A helical minibinder against a Halomicroarcula DUF7344 protein

The target was a DUF7344 domain-containing protein from Halomicroarcula, possibly a single domain of it. Its site was largely helical, bringing together segments from both ends of the chain.

Target sequence: MPGTSTTQLALTAFDLFQDEQRIRVLELLLEAESPFYCRELILQFQEQASEPAPSEADLLADFHHVHLPIFDEAGVIDYEREQLCVTQINEEKLDALLEATRIVVNSLTEE

Starting binder, 65 residues in three helices: SKRAALESILQETEGMSEEEASDVIKKRVGERKKAQGLSDEEEKRLIRDAKQAREALLKFAELSQ

Structures and outcomes alike were computed, so every verdict on binding is a prediction from a modeled interface. Each design was made from, and compared with, the best so far, called the reference. All changes were in the binder.

At the start, the binder's first helix lay against target Leu11 and Phe14, while its third ran along the target's Ala96, Glu99, Ala100 and Ser107.

Asp49→Arg with Gln52→Glu appeared inconsequential for predicted binding. In the third helix, Arg49 kept the aspartate's contact with target Ser107 and added a salt bridge to target Glu110, while residue 52 still only grazed target Ile103. Small losses elsewhere may have offset the new ion pair. The starting design remained the reference.

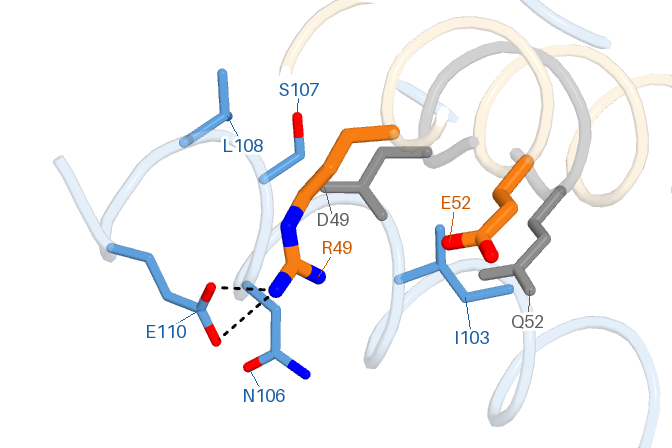
Asp49→Arg and Gln52→Glu near target Ile103, Ser107 and Glu110, with old side chains gray, new ones orange and target residues blue. Only one of the repeated predictions is pictured each time, with dashes for its possible hydrogen bonds; the text counts only contacts that most of the models share.

When Arg3→Val and Leu57→Gln were introduced, the predicted verdict was impairment. Arg3, in the first helix, had touched target Phe14 and paired with Asp15; Leu57, in the third, had rested on target Phe14, Phe17 and Ala100. No reliable pose emerged. Valine cannot form a salt bridge, and glutamine's polar amide suits an aromatic patch poorly, so either could have been responsible.

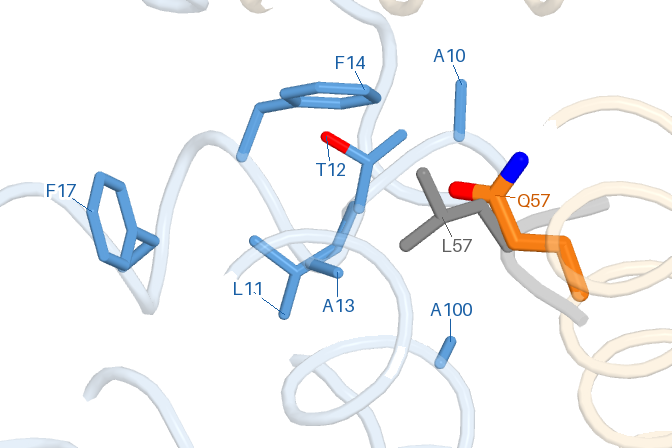
Leu57→Gln beside target Phe14, Phe17 and Ala100.

With Leu57→Ala and Leu63→Tyr applied, predicted binding was reduced. The model could not place this binder confidently. Alanine would probably leave a gap at the two target phenylalanines, and tyrosine might fit badly where Leu63, late in the third helix, had lain against target Glu92 and Lys93.

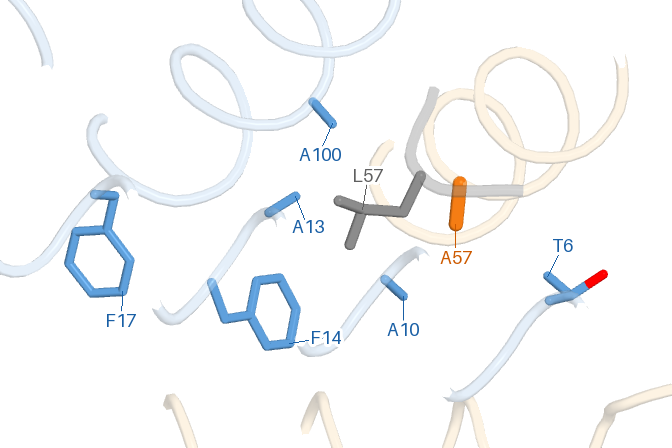
Leu57→Ala among target Phe14, Phe17 and Ala100.

Ala56→Met with Leu57→Ile appeared detrimental to modeled binding. The pose was again uncertain. Ala56 had sat against target Glu99 and Ala100, perhaps with little room for methionine. Isoleucine is as hydrophobic as leucine but branches nearer the backbone, which could have spoiled the fit against target Phe14 and Phe17.

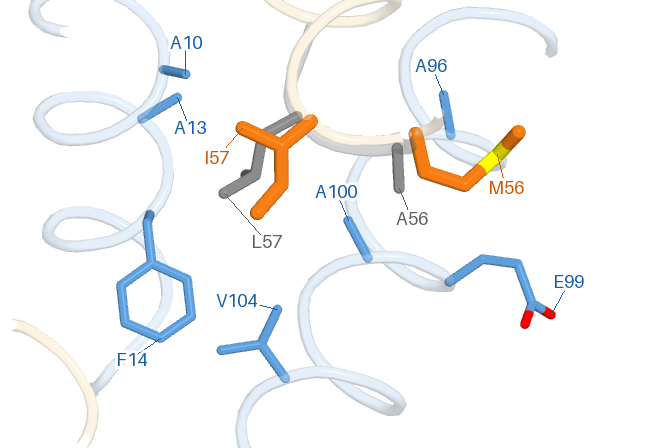
Ala56→Met and Leu57→Ile near target Phe14, Glu99 and Ala100.

When Glu42→Gln and Gln52→Arg were introduced, the computed verdict was improvement. The contacts did not explain it: in the third helix, residue 42 had no steady partner before or after, and residue 52 still just brushed target Ile103. Both changes made the binder less negative, which might suit this acidic target. This design became the reference.

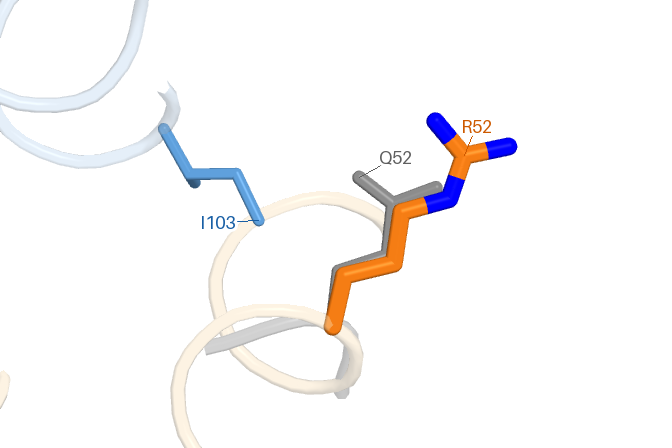
Gln52→Arg next to target Ile103.

With Leu46→Thr and Asp49→Met applied, binding was predicted to weaken. Leu46, in the third helix, had lightly touched target Leu108, a contact the shorter threonine lost. Asp49 in this reference met target Ile103, Ser107 and Leu108, whereas methionine kept only Ile103. Although binder Arg45 now reached target Glu110, the hold on the target's tail seemed looser.

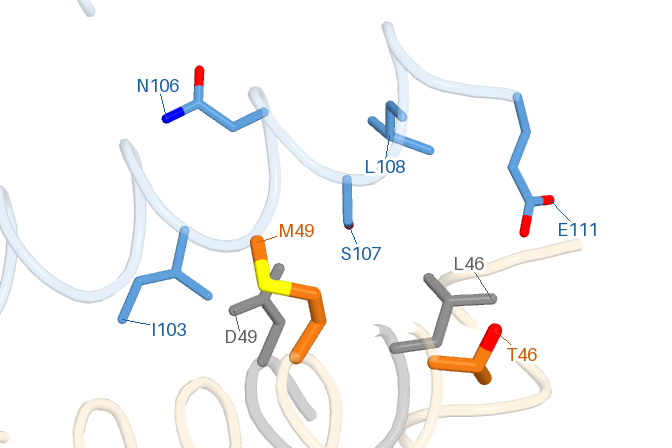
Leu46→Thr and Asp49→Met facing target Ile103, Ser107 and Leu108.

Ala61→Leu with Gln65→Tyr appeared strongly detrimental to predicted binding. Near the end of the third helix, Ala61 had nestled against target Thr6, Leu9 and Ala10, and the terminal Gln65 had touched Leu9 and hydrogen-bonded to Thr6. No dependable pose remained. The larger side chains may have crowded this close approach, or the hydrogen bond may have been missed.

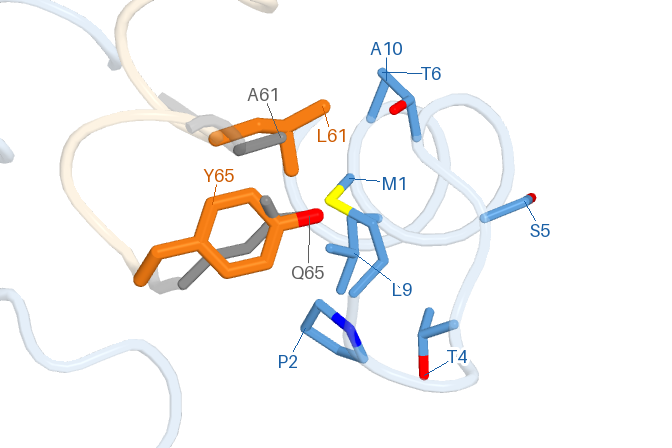
Ala61→Leu and Gln65→Tyr beside target Thr6, Leu9 and Ala10.

When Leu6→Phe and Ser22→Ile were introduced, the predicted verdict was essentially no change. In the first helix, residue 6 exchanged target Phe14 for Val104, one nonpolar partner for another, plausibly an even trade. Residue 22, in the second helix, had no lasting target contact in either form. The reference stood.

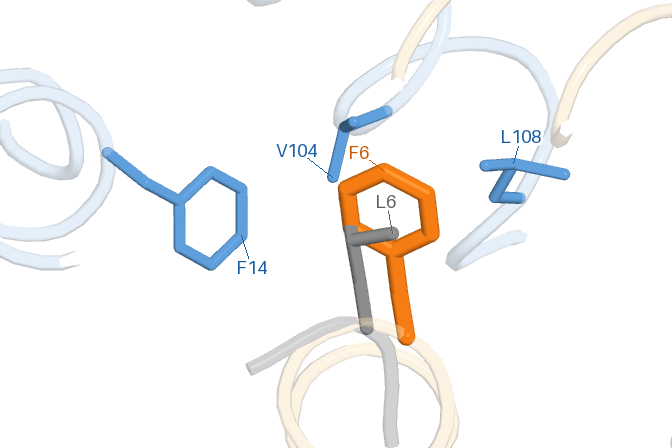
Leu6→Phe near target Phe14 and Val104.

With Glu7→Asp and Ala61→Asn applied, modeled binding was reduced. Glu7, in the first helix, had lain on target Leu11 and Phe14; aspartate offers less hydrocarbon and holds its charge nearer the backbone. Asparagine, like leucine earlier, may have been too large for the space by target Thr6, Leu9 and Ala10. Without a trustworthy pose, both readings stayed tentative.

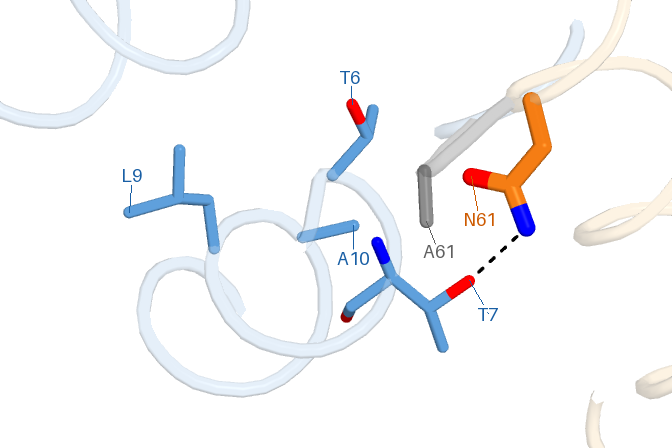
Ala61→Asn against target Thr6, Leu9 and Ala10.

Ala56→Lys with Phe60→Val appeared highly detrimental to computed binding. Phe60, in the third helix, had filled a largely nonpolar hollow formed by target Ala13, Ala74, Val76, Lys93 and Leu97, which valine could hardly span. Lysine might have paired with target Glu99, but it also put a long, charged chain where a methyl group had met Ala100. The model found no convincing pose.

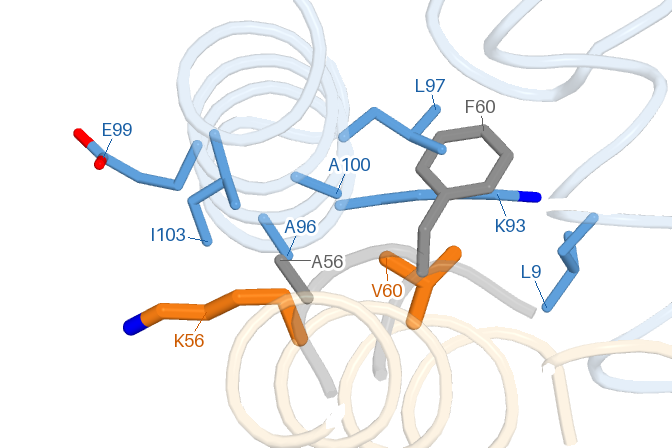
Ala56→Lys and Phe60→Val near target Lys93, Leu97, Glu99 and Ala100.

When Lys2→Ile and Leu57→Ala were introduced, the predicted verdict was severe impairment. Lys2, at the start of the first helix, had contacted target Leu108, Thr109 and Glu110 and hydrogen-bonded to the Thr109 backbone, which isoleucine's side chain cannot do. The pose became unreliable, as in every design that had replaced Leu57. That recurrence cast suspicion on losing the leucine, although it was never changed alone.

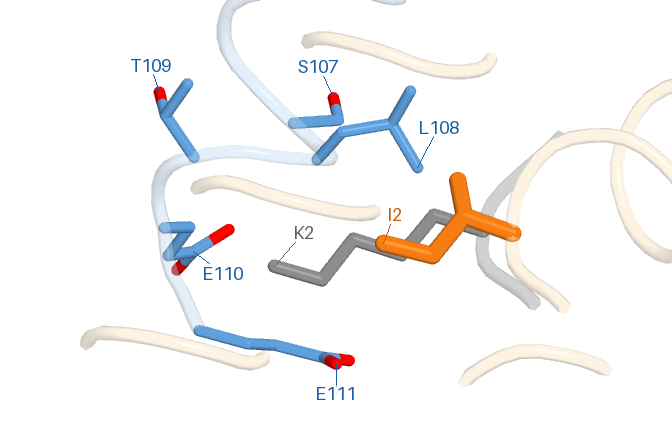
Lys2→Ile beside target Leu108, Thr109 and Glu110.

With Glu7→Ile and Arg32→Tyr applied, predicted binding was greatly enhanced. Where Glu7 had met target Leu11 and Phe14, Ile7 lay against Phe17 and Gln18, and the contacts of the first helix shifted with it. Binder Arg3 left target Phe14 to touch Val104 and form a salt bridge with Glu20. Binder Gln11 took up Phe14, while Leu6 lost it and Leu10 lost target Leu11.

Replacing a carboxylate with hydrocarbon on this nonpolar face was the likelier cause. Residue 32, in the second helix, made no steady target contact, but an indirect contribution could not be excluded. Both changes entered the reference.

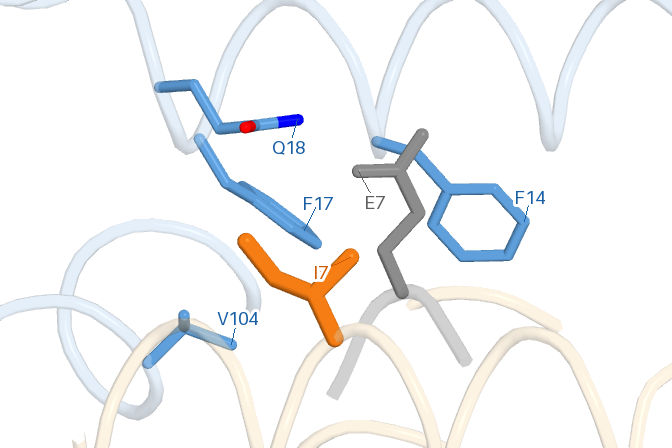
Glu7→Ile near target Phe14, Phe17, Gln18 and Val104, with the old binder laid onto the new pose.

Lys2→Ala with Arg52→Leu appeared beneficial to predicted binding. Lys2 by now touched only target Leu108, as did alanine, and Leu52 merely skimmed target Ile103, as arginine had. The contacts thus gave no explanation, though both new residues favor helices and had nonpolar neighbors. Evidently neither positive charge was essential here. This design became the reference.

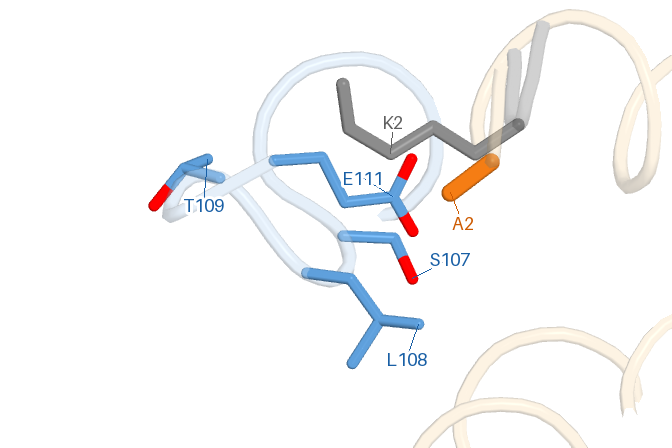
Lys2→Ala next to target Leu108.

When Ala53→Trp and Ala56→Trp were introduced, the computed verdict was marked impairment. The alanines, a turn apart on the third helix, had lain against target Ile103 and against Glu99 and Ala100, respectively. No credible pose resulted, probably because indole rings would hold the two helices apart.

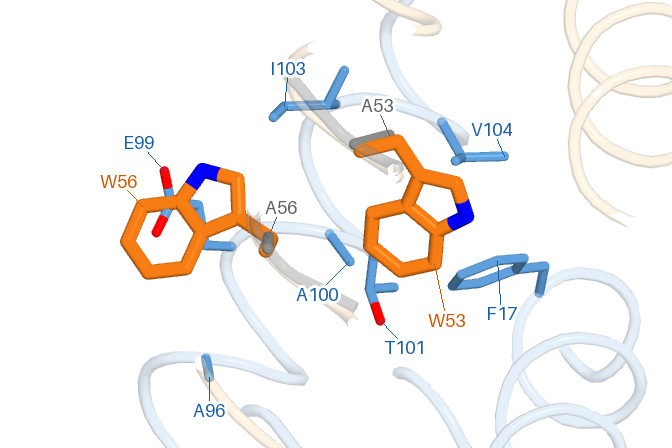
Ala53→Trp and Ala56→Trp near target Glu99, Ala100 and Ile103, with the variant laid onto the earlier design's pose.

With Leu63→Tyr and Ser64→Trp applied, modeled binding was sharply reduced. Leu63 had leaned on target Glu92 and Lys93, and Ser64 had just reached target Leu9, Ala74 and Lys93. Two aromatic rings may have overfilled the rim of the hollow holding binder Phe60, but the pose was too uncertain to show it.

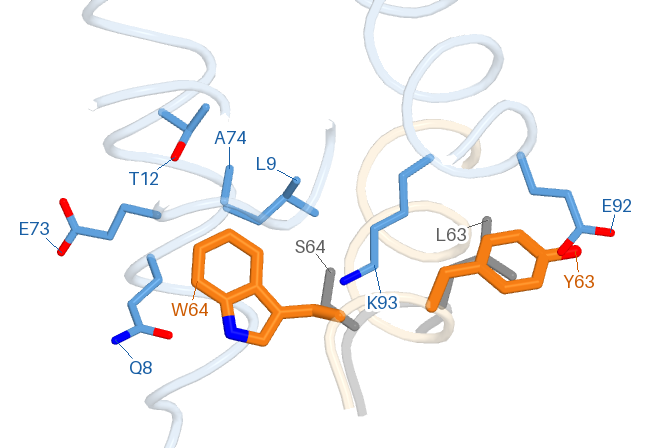
Leu63→Tyr and Ser64→Trp near target Leu9, Ala74, Glu92 and Lys93.

Asp49→Ser with Leu63→Ile appeared very detrimental to predicted binding. Asp49 had contacted target Ile103 and hydrogen-bonded to Ser107; the shorter serine lost that bond and only grazed Ile103. Binder Arg45 also lost target Leu108. Ile63 kept the leucine's partners, target Glu92 and Lys93, so the contacts pointed toward position 49, although isoleucine's different shape may have contributed.

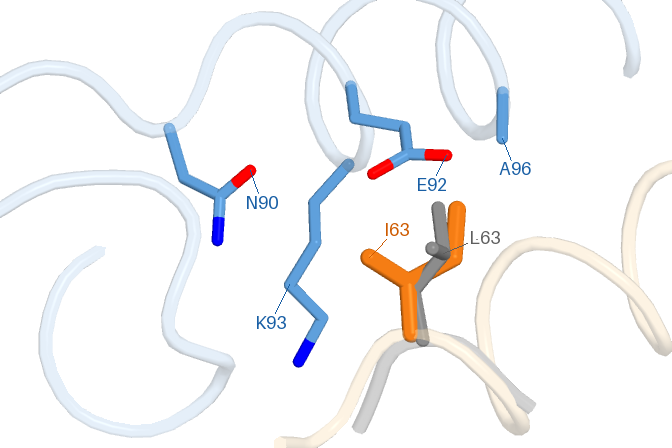
Leu63→Ile beside target Glu92 and Lys93.

The best design overall carried Lys2→Ala, Glu7→Ile, Arg32→Tyr, Glu42→Gln and Gln52→Leu, the last by way of arginine. It was predicted to bind far better than the start, with a confidently modeled interface.

Final sequence: SARAALISILQETEGMSEEEASDVIKKRVGEYKKAQGLSDEQEKRLIRDAKLAREALLKFAELSQ

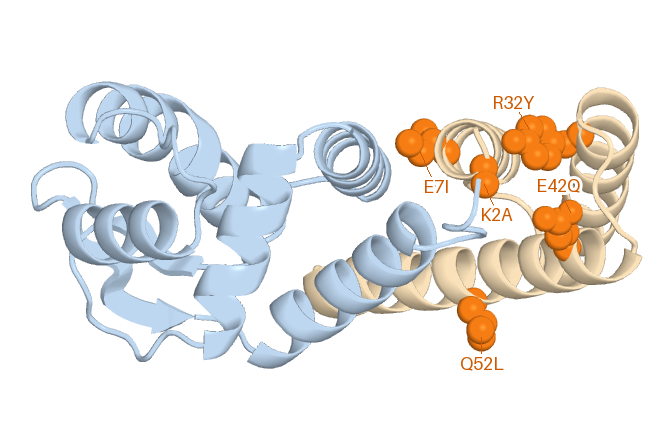
The final complex, with the target pale blue, the binder pale orange and side chains that differ from the start as orange spheres.

Because changes came in pairs, the lessons for single positions remained inferences. The predictions favored a hydrophobic core on the binder: Leu57 against target Phe17 and Ala100, Phe60 among target Leu9, Val76, Lys93 and Leu97, and Leu63 alongside target Glu92 and Lys93. On the first helix they favored nonpolar Ile7 against target Phe17, Gln18 and Val104, with Arg3 reaching target Glu20. At position 49 they favored a side chain able to reach target Ser107, as aspartate and arginine did.

They also favored keeping alanine at binder positions 53, 56 and 61, where the helices came close. The changes to avoid, on these predictions, were added bulk at those alanines, aromatic rings at 63 and 64, a smaller residue at 60, and replacement of Leu57.